# Reshaping a minibinder for a Uma2 family endonuclease

The surface at issue is an irregular stretch of loops beside a helix on a Uma2 family endonuclease from Chryseosolibacter indicus. The sequence shown may be just one domain of the protein.

Target: MNLSIEIGGFLKRTKKGTLLAAPCDVYLDEHSNVVQPDLVVVLQENHSMVKDYIKGTPDLIIEILSPGSYHYDTGKKKELYERFGVKEYWLIDPATQEATGFELKGKYIEIGRFNGKISSKLLSKEFSFES

Starting binder, 94 residues: MRELERVKRIVEFFFRKNGYPEENARFLLAVLERLIREGITSISVEPEGPNSLFFVFKKGKKEVFHELNVGSSPRAVERSIRLMERNALRFLRR

Predicted starting complex, target first:
């Protein structure tokens, strides 16, 4: 999967933010709630949260589904990211190459379902991961 | 407790299935036992792919979660387990 290259390249060229890939600890609040998303984008205006780890709420999170995490990523983690204010959330099923995206507008509203790409509203850009 | 036995079986199976060091599993379980002794009232765990375990720790009505990567080097995993322990103990003091 080459999504990190596509997004990382875009962010570097445009200077809009930073991409971080797993392993990357994200401390969603000061002391208690820690997740390790597969890919994280932090916009440049929020750069201060980026250290050797992330302390704060990332702007965009991407989770790559696996058999052991499907219901958790589509349920519990989605609720957590919505509650903590992650502006955009993408779920990618590597077996089907389907990507489902959500944007935060009070609550998560589905952006859409795509095959082999994500269509980020936050970044105003499509990123392909199908080869 | 019954709940801890269930968590233990999940952790042991996960480490065995994925070939992770038994020493890290034993350390993780010892940490979970300590957290119960210190006042955690409930622990749940769910695997997240081949490398991670998602824990939820409760104290009464309050909860905290921690996604633990166990697929890194044995030393890195040990440090991650210690960080989880520290965070959960801090949660207990709130």
């Amino acid at each position: 999967m080459n999504l990190s290259i596509e997004i990382g390249g875009f962010l570097k060229r445009t200077k809009k933010g930073t991409l971080l890939a797993a392993p990357c600890d994200v401390y969603l609040d000061e002391h208690s709630n820690v997740v390790q998303p597969d890919l994280v984008v932090v916009l440049q205006e929020n750069h201060s949260m980026v250290k050797d780890y992330i302390k704060g709420t990332p702007d965009l999170i991407i989770e790559i589904l696996s058999p052991g995490s499907y219901h958790y990523d589509t349920g519990k983690k989605k609720e957590l990211y919505e509650r903590f204010g992650v502006k955009e959330y993408w779920l990618i099923d590597p077996a089907t190459q389907e990507a489902t995206g959500f944007e935060l507008k009070g609550k998560y509203i589905e952006i859409g379902r795509f095959n082999g790409k994500i269509s980020s509203k936050l970044l105003s850009k499509e990123f392909s991961f199908e080869s | 407790m019954r709940e801890l036995e269930r968590v233990k079986r999940i952790v042991e199976f996960f480490f065995r299935k994925n070939g992770y060091p038994e020493e890290n599993a034993r350390f993780l379980l010892a940490v979970l036992e300590r957290l119960i002794r210190e006042g955690i009232t409930s622990i749940s765990v769910e695997p997240e792919g081949p490398n991670s375990l998602f824990f939820v720790f409760k104290k009464g009505k309050k909860e905290v979660f921690h996604e633990l990567n166990v697929g890194s080097s044995p030393r890195a995993v040990e440090r991650s387990i210690r960080l989880m322990e520290r965070n959960a103990l801090r949660f207990l003091r709130r």

The site takes in much of the target's segment from P23 to P37, the nearby D52, Y53 and K55, and a helical face running from Y72 to R83. All structures and binding outcomes here come from computation, not measurement.

Each mutant is made from the working design, the best so far, and compared with it. Replacements are always in the binder, and target residues are identified as such.

## E46D, F54Y, F65R and R90K

The first mutant changes one residue in each of the binder's three strands and one in helix 3. The starting design cannot be placed reliably on the target, so the old residues have no known partners.

This variant is predicted to be a weaker binder than the start. Its placement is also uncertain, leaving no contacts to explain the decline.

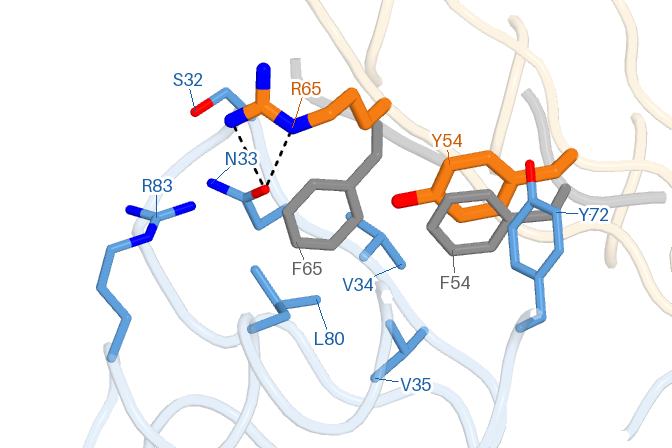
F65R and F54Y near target N33, V34, Y72 and L80, with old side chains gray, new ones orange and target residues blue. Throughout, dashed lines are the polar contacts of just the one model drawn; the text goes by what most predictions agree on, which may be fewer bonds.

## E48I, L83R and M84R

Isoleucine replaces a glutamate in strand 1, and arginines replace two hydrophobic residues in helix 3. Again, the old residues have no assignable contacts.

With these replacements, the binder is expected to bind far more avidly, and it becomes the working design. It now has a defined position. I48 rests on target S69 and Y72. Both arginines form salt bridges with target D25, while R83 lies against target Y27 and Y53, and R84 against target V34. Charge pairing on one side and nonpolar packing on the other plausibly anchor the binder, though their shares cannot be separated.

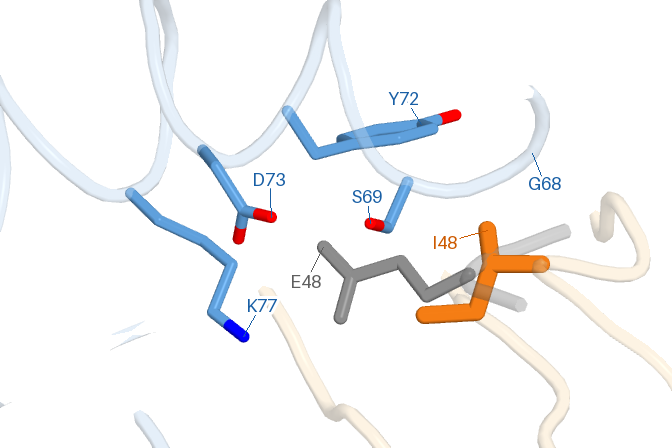
E48I with target G68, S69 and Y72.

## I48V, V64Y, F65S and N87H

I48 packs against target S69 and Y72, and V64 against target S32 and N33. F65 hydrogen-bonds through its backbone to target N33 and V34, and its ring lies on target K76 and L80. N87 only grazes target Y27, E30 and H31.

The modelled variant shows binding about on par with the working design, which stays. V48 keeps both partners, and Y64 keeps only target S32. S65 preserves the backbone bonds but loses the ring's packing. Meanwhile H87 settles on target Y27 and binder E67 gains packing on target K77, so gains may offset losses.

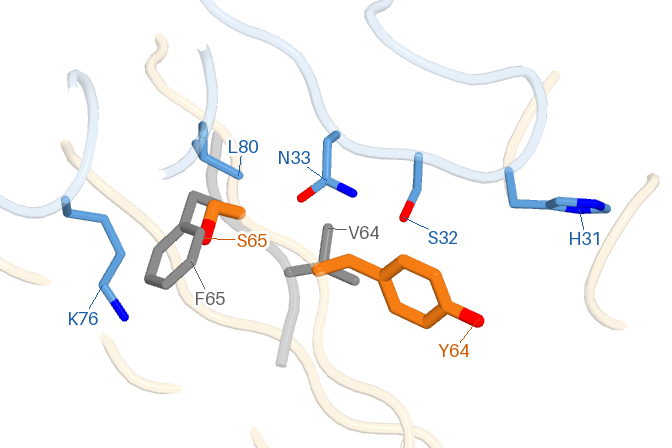
F65S and V64Y with target S32, N33, K76 and L80.

## F13E, V64S and N87H

F13, in helix 1, has no lasting target contact. V64 touches target S32 and N33, and N87 skims target Y27, E30 and H31.

Against the target, this mutant is computed to perform worse. H87 gains packing and hydrogen bonds to the backbone of target E30 and S32, but S64 touches only target S32, and binder H66 loses its bond to that residue. The contacts give no clear explanation. A charge in place of F13 might unsettle the binder's own fold.

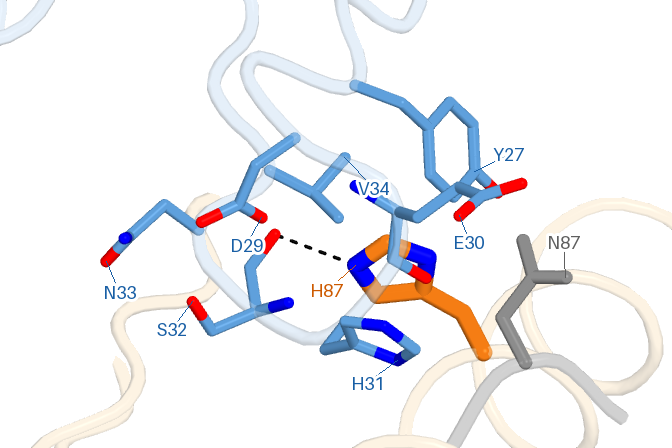
N87H with target Y27, E30, H31 and S32.

## E46I, F65R, E67Q and R90K

E46 packs on and hydrogen-bonds to target Y72. F65 lies on target K76 and L80. E67 runs along target V34 to Q36 and forms a salt bridge with target K77, despite the like charge of target E63 nearby. R90 brushes target H31.

Predicted binding after these replacements is sharply reduced. K90 packs on target H31, but I46 cannot make the hydrogen bond, Q67 trades the salt bridge for a hydrogen bond, and R65 brings positive charge close to target R83. These polar mismatches probably add up.

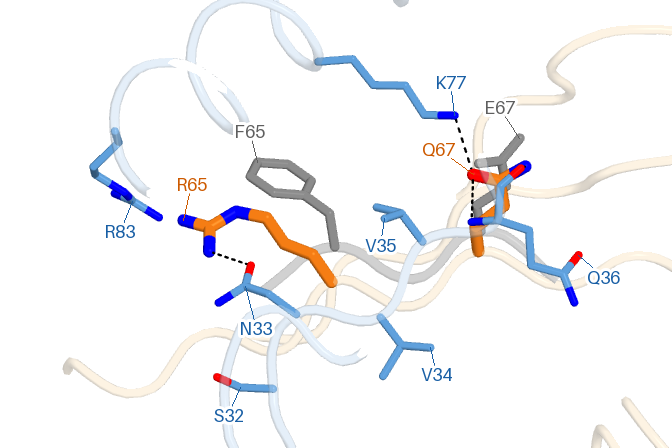
E67Q and F65R with target V34, Q36, K77 and R83.

## E67Q, N87R and F91L

E67 pairs with target K77, N87 lightly touches target Y27, E30 and H31, and F91 leans on target H31.

The variant is a weaker binder in the prediction. L91 still reaches target H31, and Q67 again forms a neutral bond to target K77. R87 packs on target Y27 but approaches target K55. Losing an attraction while adding a repulsion could account for the result.

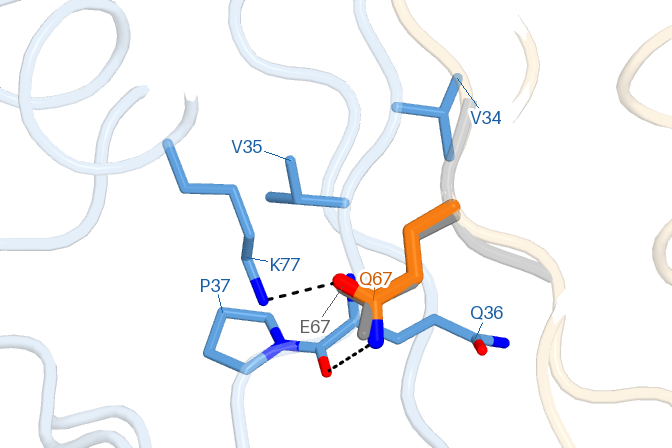
E67Q with target V34, Q36 and K77.

## H66M, E67Q and R83M

H66 bonds to the backbone of target S32 and packs on target V34. E67 and R83 form salt bridges with target K77 and D25, respectively.

With these replacements, the model suggests far less avid binding. M66 keeps only the packing, Q67 has no charge to offer, and M83 scarcely reaches target D25 and Y27. Removing salt bridges from both strand and helix is a likely cause.

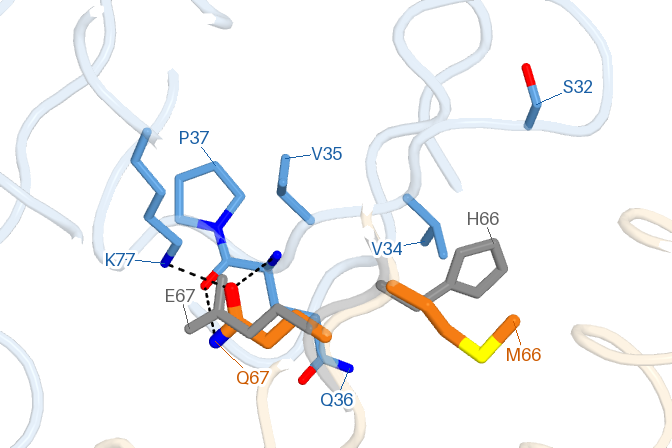
E67Q and H66M with target S32, V34 and K77.

## E67W, L68I, S80R and R83E

E67 pairs with target K77, and L68 grazes target Q36. S80 hydrogen-bonds to target D25, the salt-bridge partner of binder R83.

This mutant is expected to show much weaker binding than the working design. It has no reliable placement. Presumably E83 would repel target D25, while tryptophan cannot supply the charge that E67 did.

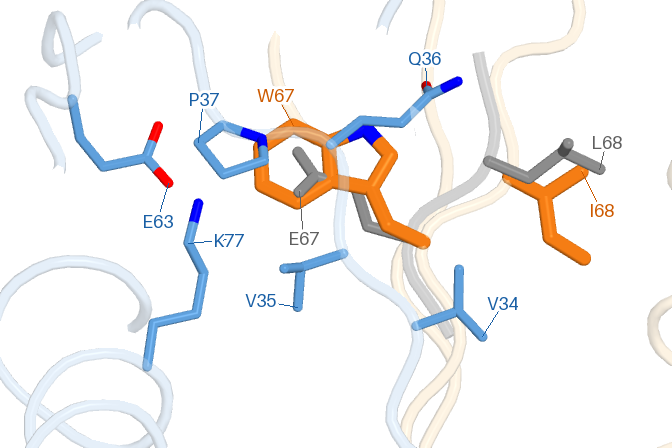
E67W and L68I with target Q36, E63 and K77.

## E46Q, R83L, R84L and R90E

E46 bonds to target Y72, R83 and R84 share target D25, and R90 just reaches target H31.

Against the target, the variant performs far worse in the computation, and its position becomes uncertain. Leucines can pack but cannot pair with a carboxylate, so the loss of both arginines at target D25 is a reasonable suspect.

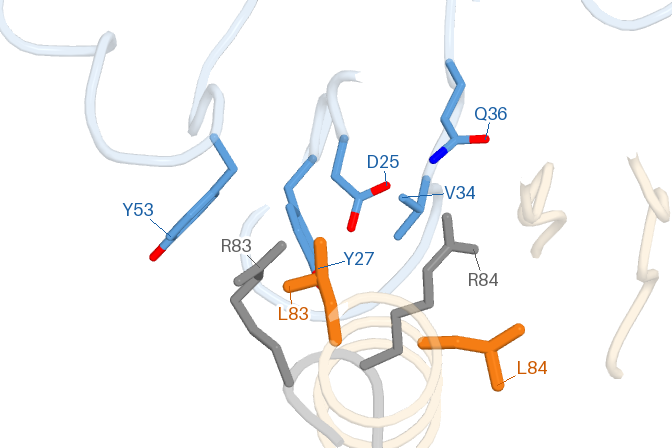
R83L and R84L, overlaid on the earlier design's pose, with target D25, Y27, V34 and Y53.

## I48L, N69D and F91L

I48 sits on target S69 and Y72. N69 packs on target P23 and bonds through its backbone to target Q36. F91 touches target H31.

Binding after these replacements is predicted to fall steeply. L48 keeps its partners, but D69 leaves target P23, L91 makes only glancing contact, and binder F54 loses target K77. Thinner packing at several places may be responsible. Leucine also favors strands less than isoleucine does.

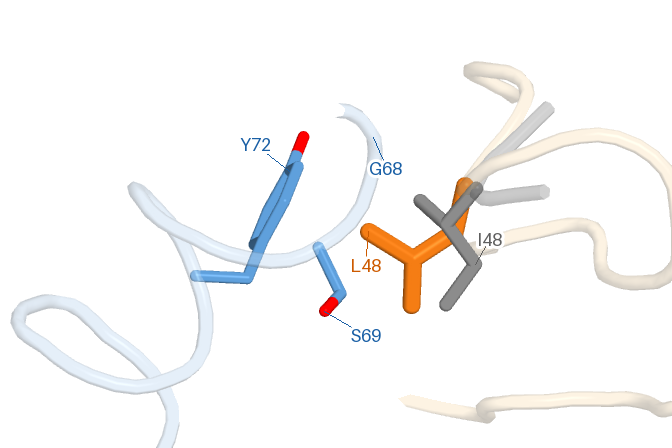
I48L with target G68, S69 and Y72.

## E67I, R83Q and R90F

E67 and R83 hold their salt bridges to target K77 and D25, while R90 sits at the edge of target H31.

The variant is modelled as a far weaker binder, with no dependable position on the target. Neither isoleucine nor glutamine is charged, so the loss of the same salt bridges is again a plausible reason.

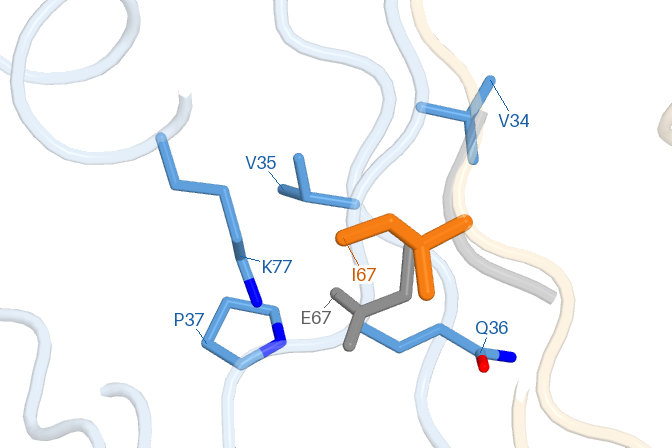
E67I, overlaid on the earlier design's pose, with target V34, Q36 and K77.

## S80R, E85L, N87H and F91W

All four positions lie in helix 3. S80 bonds to target D25, E85 has no persistent partner, N87 grazes target Y27, E30 and H31, and F91 packs on target H31.

With this set, the binder is predicted to bind more avidly, and it becomes the working design. R80 packs on target P23 and D25, and W91 spans target H31 and S32. H87 touches target Y27 and hydrogen-bonds to target H31 and Y53. L85 stays out of contact, and binder R83 loses target Y27.

Larger side chains seem to cover the loops more fully. However, N87H and S80R have both appeared in mutants that did not improve, so the credit belongs to the combination.

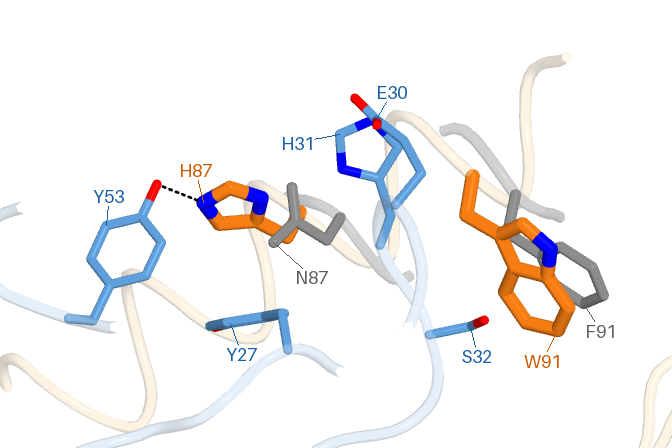
N87H and F91W with target Y27, H31, S32 and Y53.

## Y20Q, E46D and H66M

Y20 lies in a loop with no regular target contact. E46 bonds to target Y72, and H66 engages target S32 and V34.

This mutant is expected to bind much more weakly. D46 keeps its contacts, M66 loses the bond to target S32, and binder R80 leaves target P23. Binder I48 gains contacts with target S66, G68 and S69. These shifts do not readily explain so large a drop.

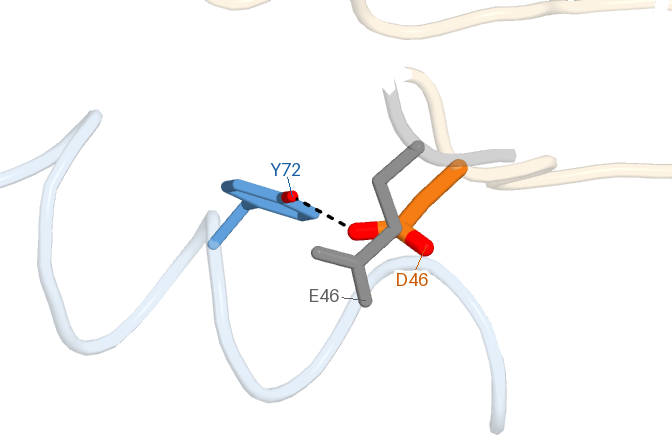
E46D with target Y72.

## V64A, H66N, R84I and R90Y

V64 touches target S32 and N33, and H66 target S32 and V34. R84 pairs with target D25 and packs on target V34. R90 now rests on target H31.

Against the target, the modelled variant fares far worse. Y90 keeps its partner, but A64 loses target N33, N66 loses target V34, and I84 has no lasting contact. Binder N69 and R80 also leave target P23. A broken salt bridge and an uncovered target V34 probably both contribute.

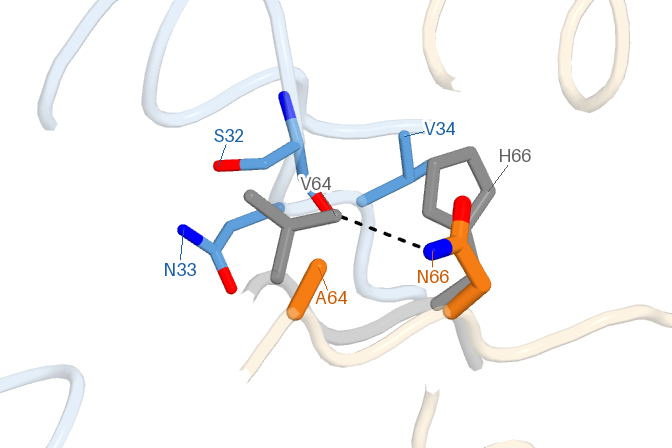
H66N and V64A with target S32, N33 and V34.

## I48L, F54Y, V64T and H66M

I48 and F54 both pack on target Y72, with F54 extending to target K76 and K77. V64 and H66 line target S32 to V34.

Computed binding after these replacements is greatly reduced. L48 adds target S69 and T64 bonds to the backbone of target N33. Yet Y54 loses both lysines, M66 loses its hydrogen bond, and binder W91 leaves target H31. Poorer packing against the target helix may be part of the cause.

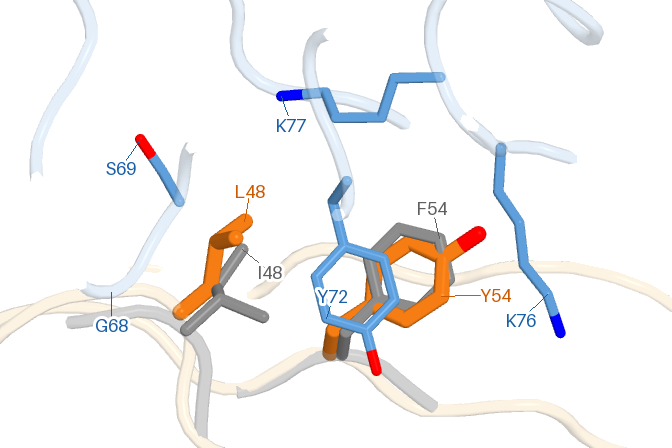
I48L and F54Y with target S69, Y72, K76 and K77.

## H66Y, R84A and H87Q

H66 and R84 both touch target V34, and R84 pairs with target D25. H87 packs on target Y27 and bonds to target H31 and Y53.

The variant is predicted to be a weaker binder. Alanine gives up the salt bridge, and Q87 loses target Y53. Y66 gains packing and a hydrogen bond with target Y27, which may partly cushion those losses.

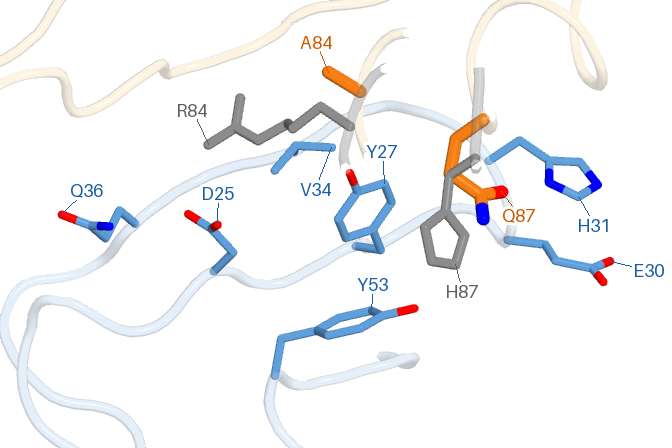
H87Q and R84A with target D25, Y27, H31 and Y53.

## V64S, S72L, A76E and E78A

V64 packs on target S32 and N33, and the loop residue S72 brushes target P23. A76 and E78, in helix 3, have no steady partners.

With these replacements, the binder is expected to bind more avidly, and it becomes the working design. S64 bonds to the backbone of target N33, and L72 packs on target P23. Binder R80 gains a salt bridge with target D25 and a bond to the backbone of target P23. E76 and A78 remain out of contact.

These gains apparently outweigh the contacts lost by binder H66, N69 and W91. V64S also appeared in a poorer mutant, so it cannot be credited alone.

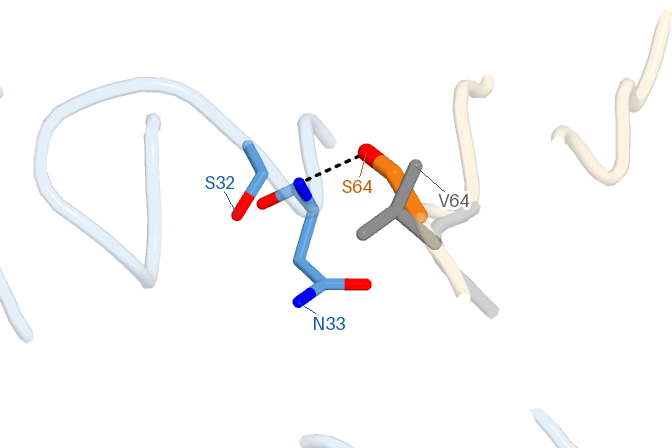
V64S with target S32 and N33.

## L68F, R80Q, R83L and A88K

L68 grazes target Q36, and A88 grazes target H31. R80 and R83 both pair with target D25 while packing on target P23 and Y53, respectively.

This mutant is computed to bind far more weakly. F68 adds little, and Q80 and K88 find hydrogen bonds to target Q36 and S32. L83 packs on target Y27 and Y53, but neither it nor Q80 can pair with target D25. Neutral contacts seem a poor substitute for those salt bridges.

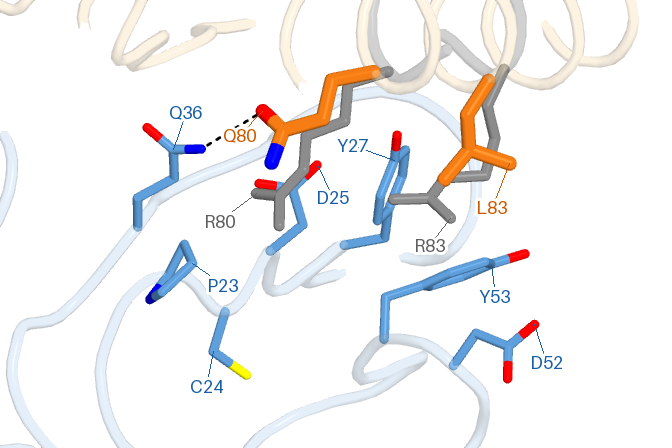
R80Q and R83L with target P23, D25, Q36 and Y53.

## What this target wants

The best design overall carries E48I, V64S, S72L, A76E, E78A, S80R, L83R, M84R, E85L, N87H and F91W. It is predicted to bind far better than the start, with a confidently modelled interface.

Final binder: MRELERVKRIVEFFFRKNGYPEENARFLLAVLERLIREGITSISVEPIGPNSLFFVFKKGKKESFHELNVGLSPREVARRIRRRLRHALRWLRR

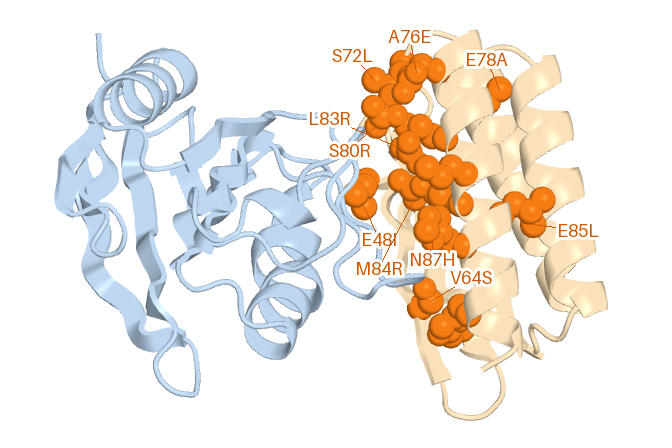
The final complex, with the target pale blue, the binder pale orange and side chains that differ from the start as orange spheres.

Above all, the predictions favor arginines at binder positions 80, 83 and 84, gathered around target D25. Every mutant that removes R83 or R84 fares worse, although always alongside other replacements. Farther along, H87, R90 and W91 cover target Y27, H31, S32 and Y53, and binder R94 pairs with target E30.

In strand 3, the models favor backbone hydrogen bonds along target N33 to Q36, with glutamate at binder position 67 facing target K77. Binder H66 covers target V34, and a small serine at 64 suits the final combination. Binder E46, I48 and F54 offer a hydrogen bond and nonpolar packing to target Y72, while binder L72 covers target P23. Valine at 48 and serine at 65 appear tolerable in the one combination that includes them.

The predictions argue against neutralizing E67 or the arginines around target D25, and against placing positive charge near target K55 or R83. Mutants containing H66M, I48L or F54Y also consistently fare worse, though none of these replacements is tested alone.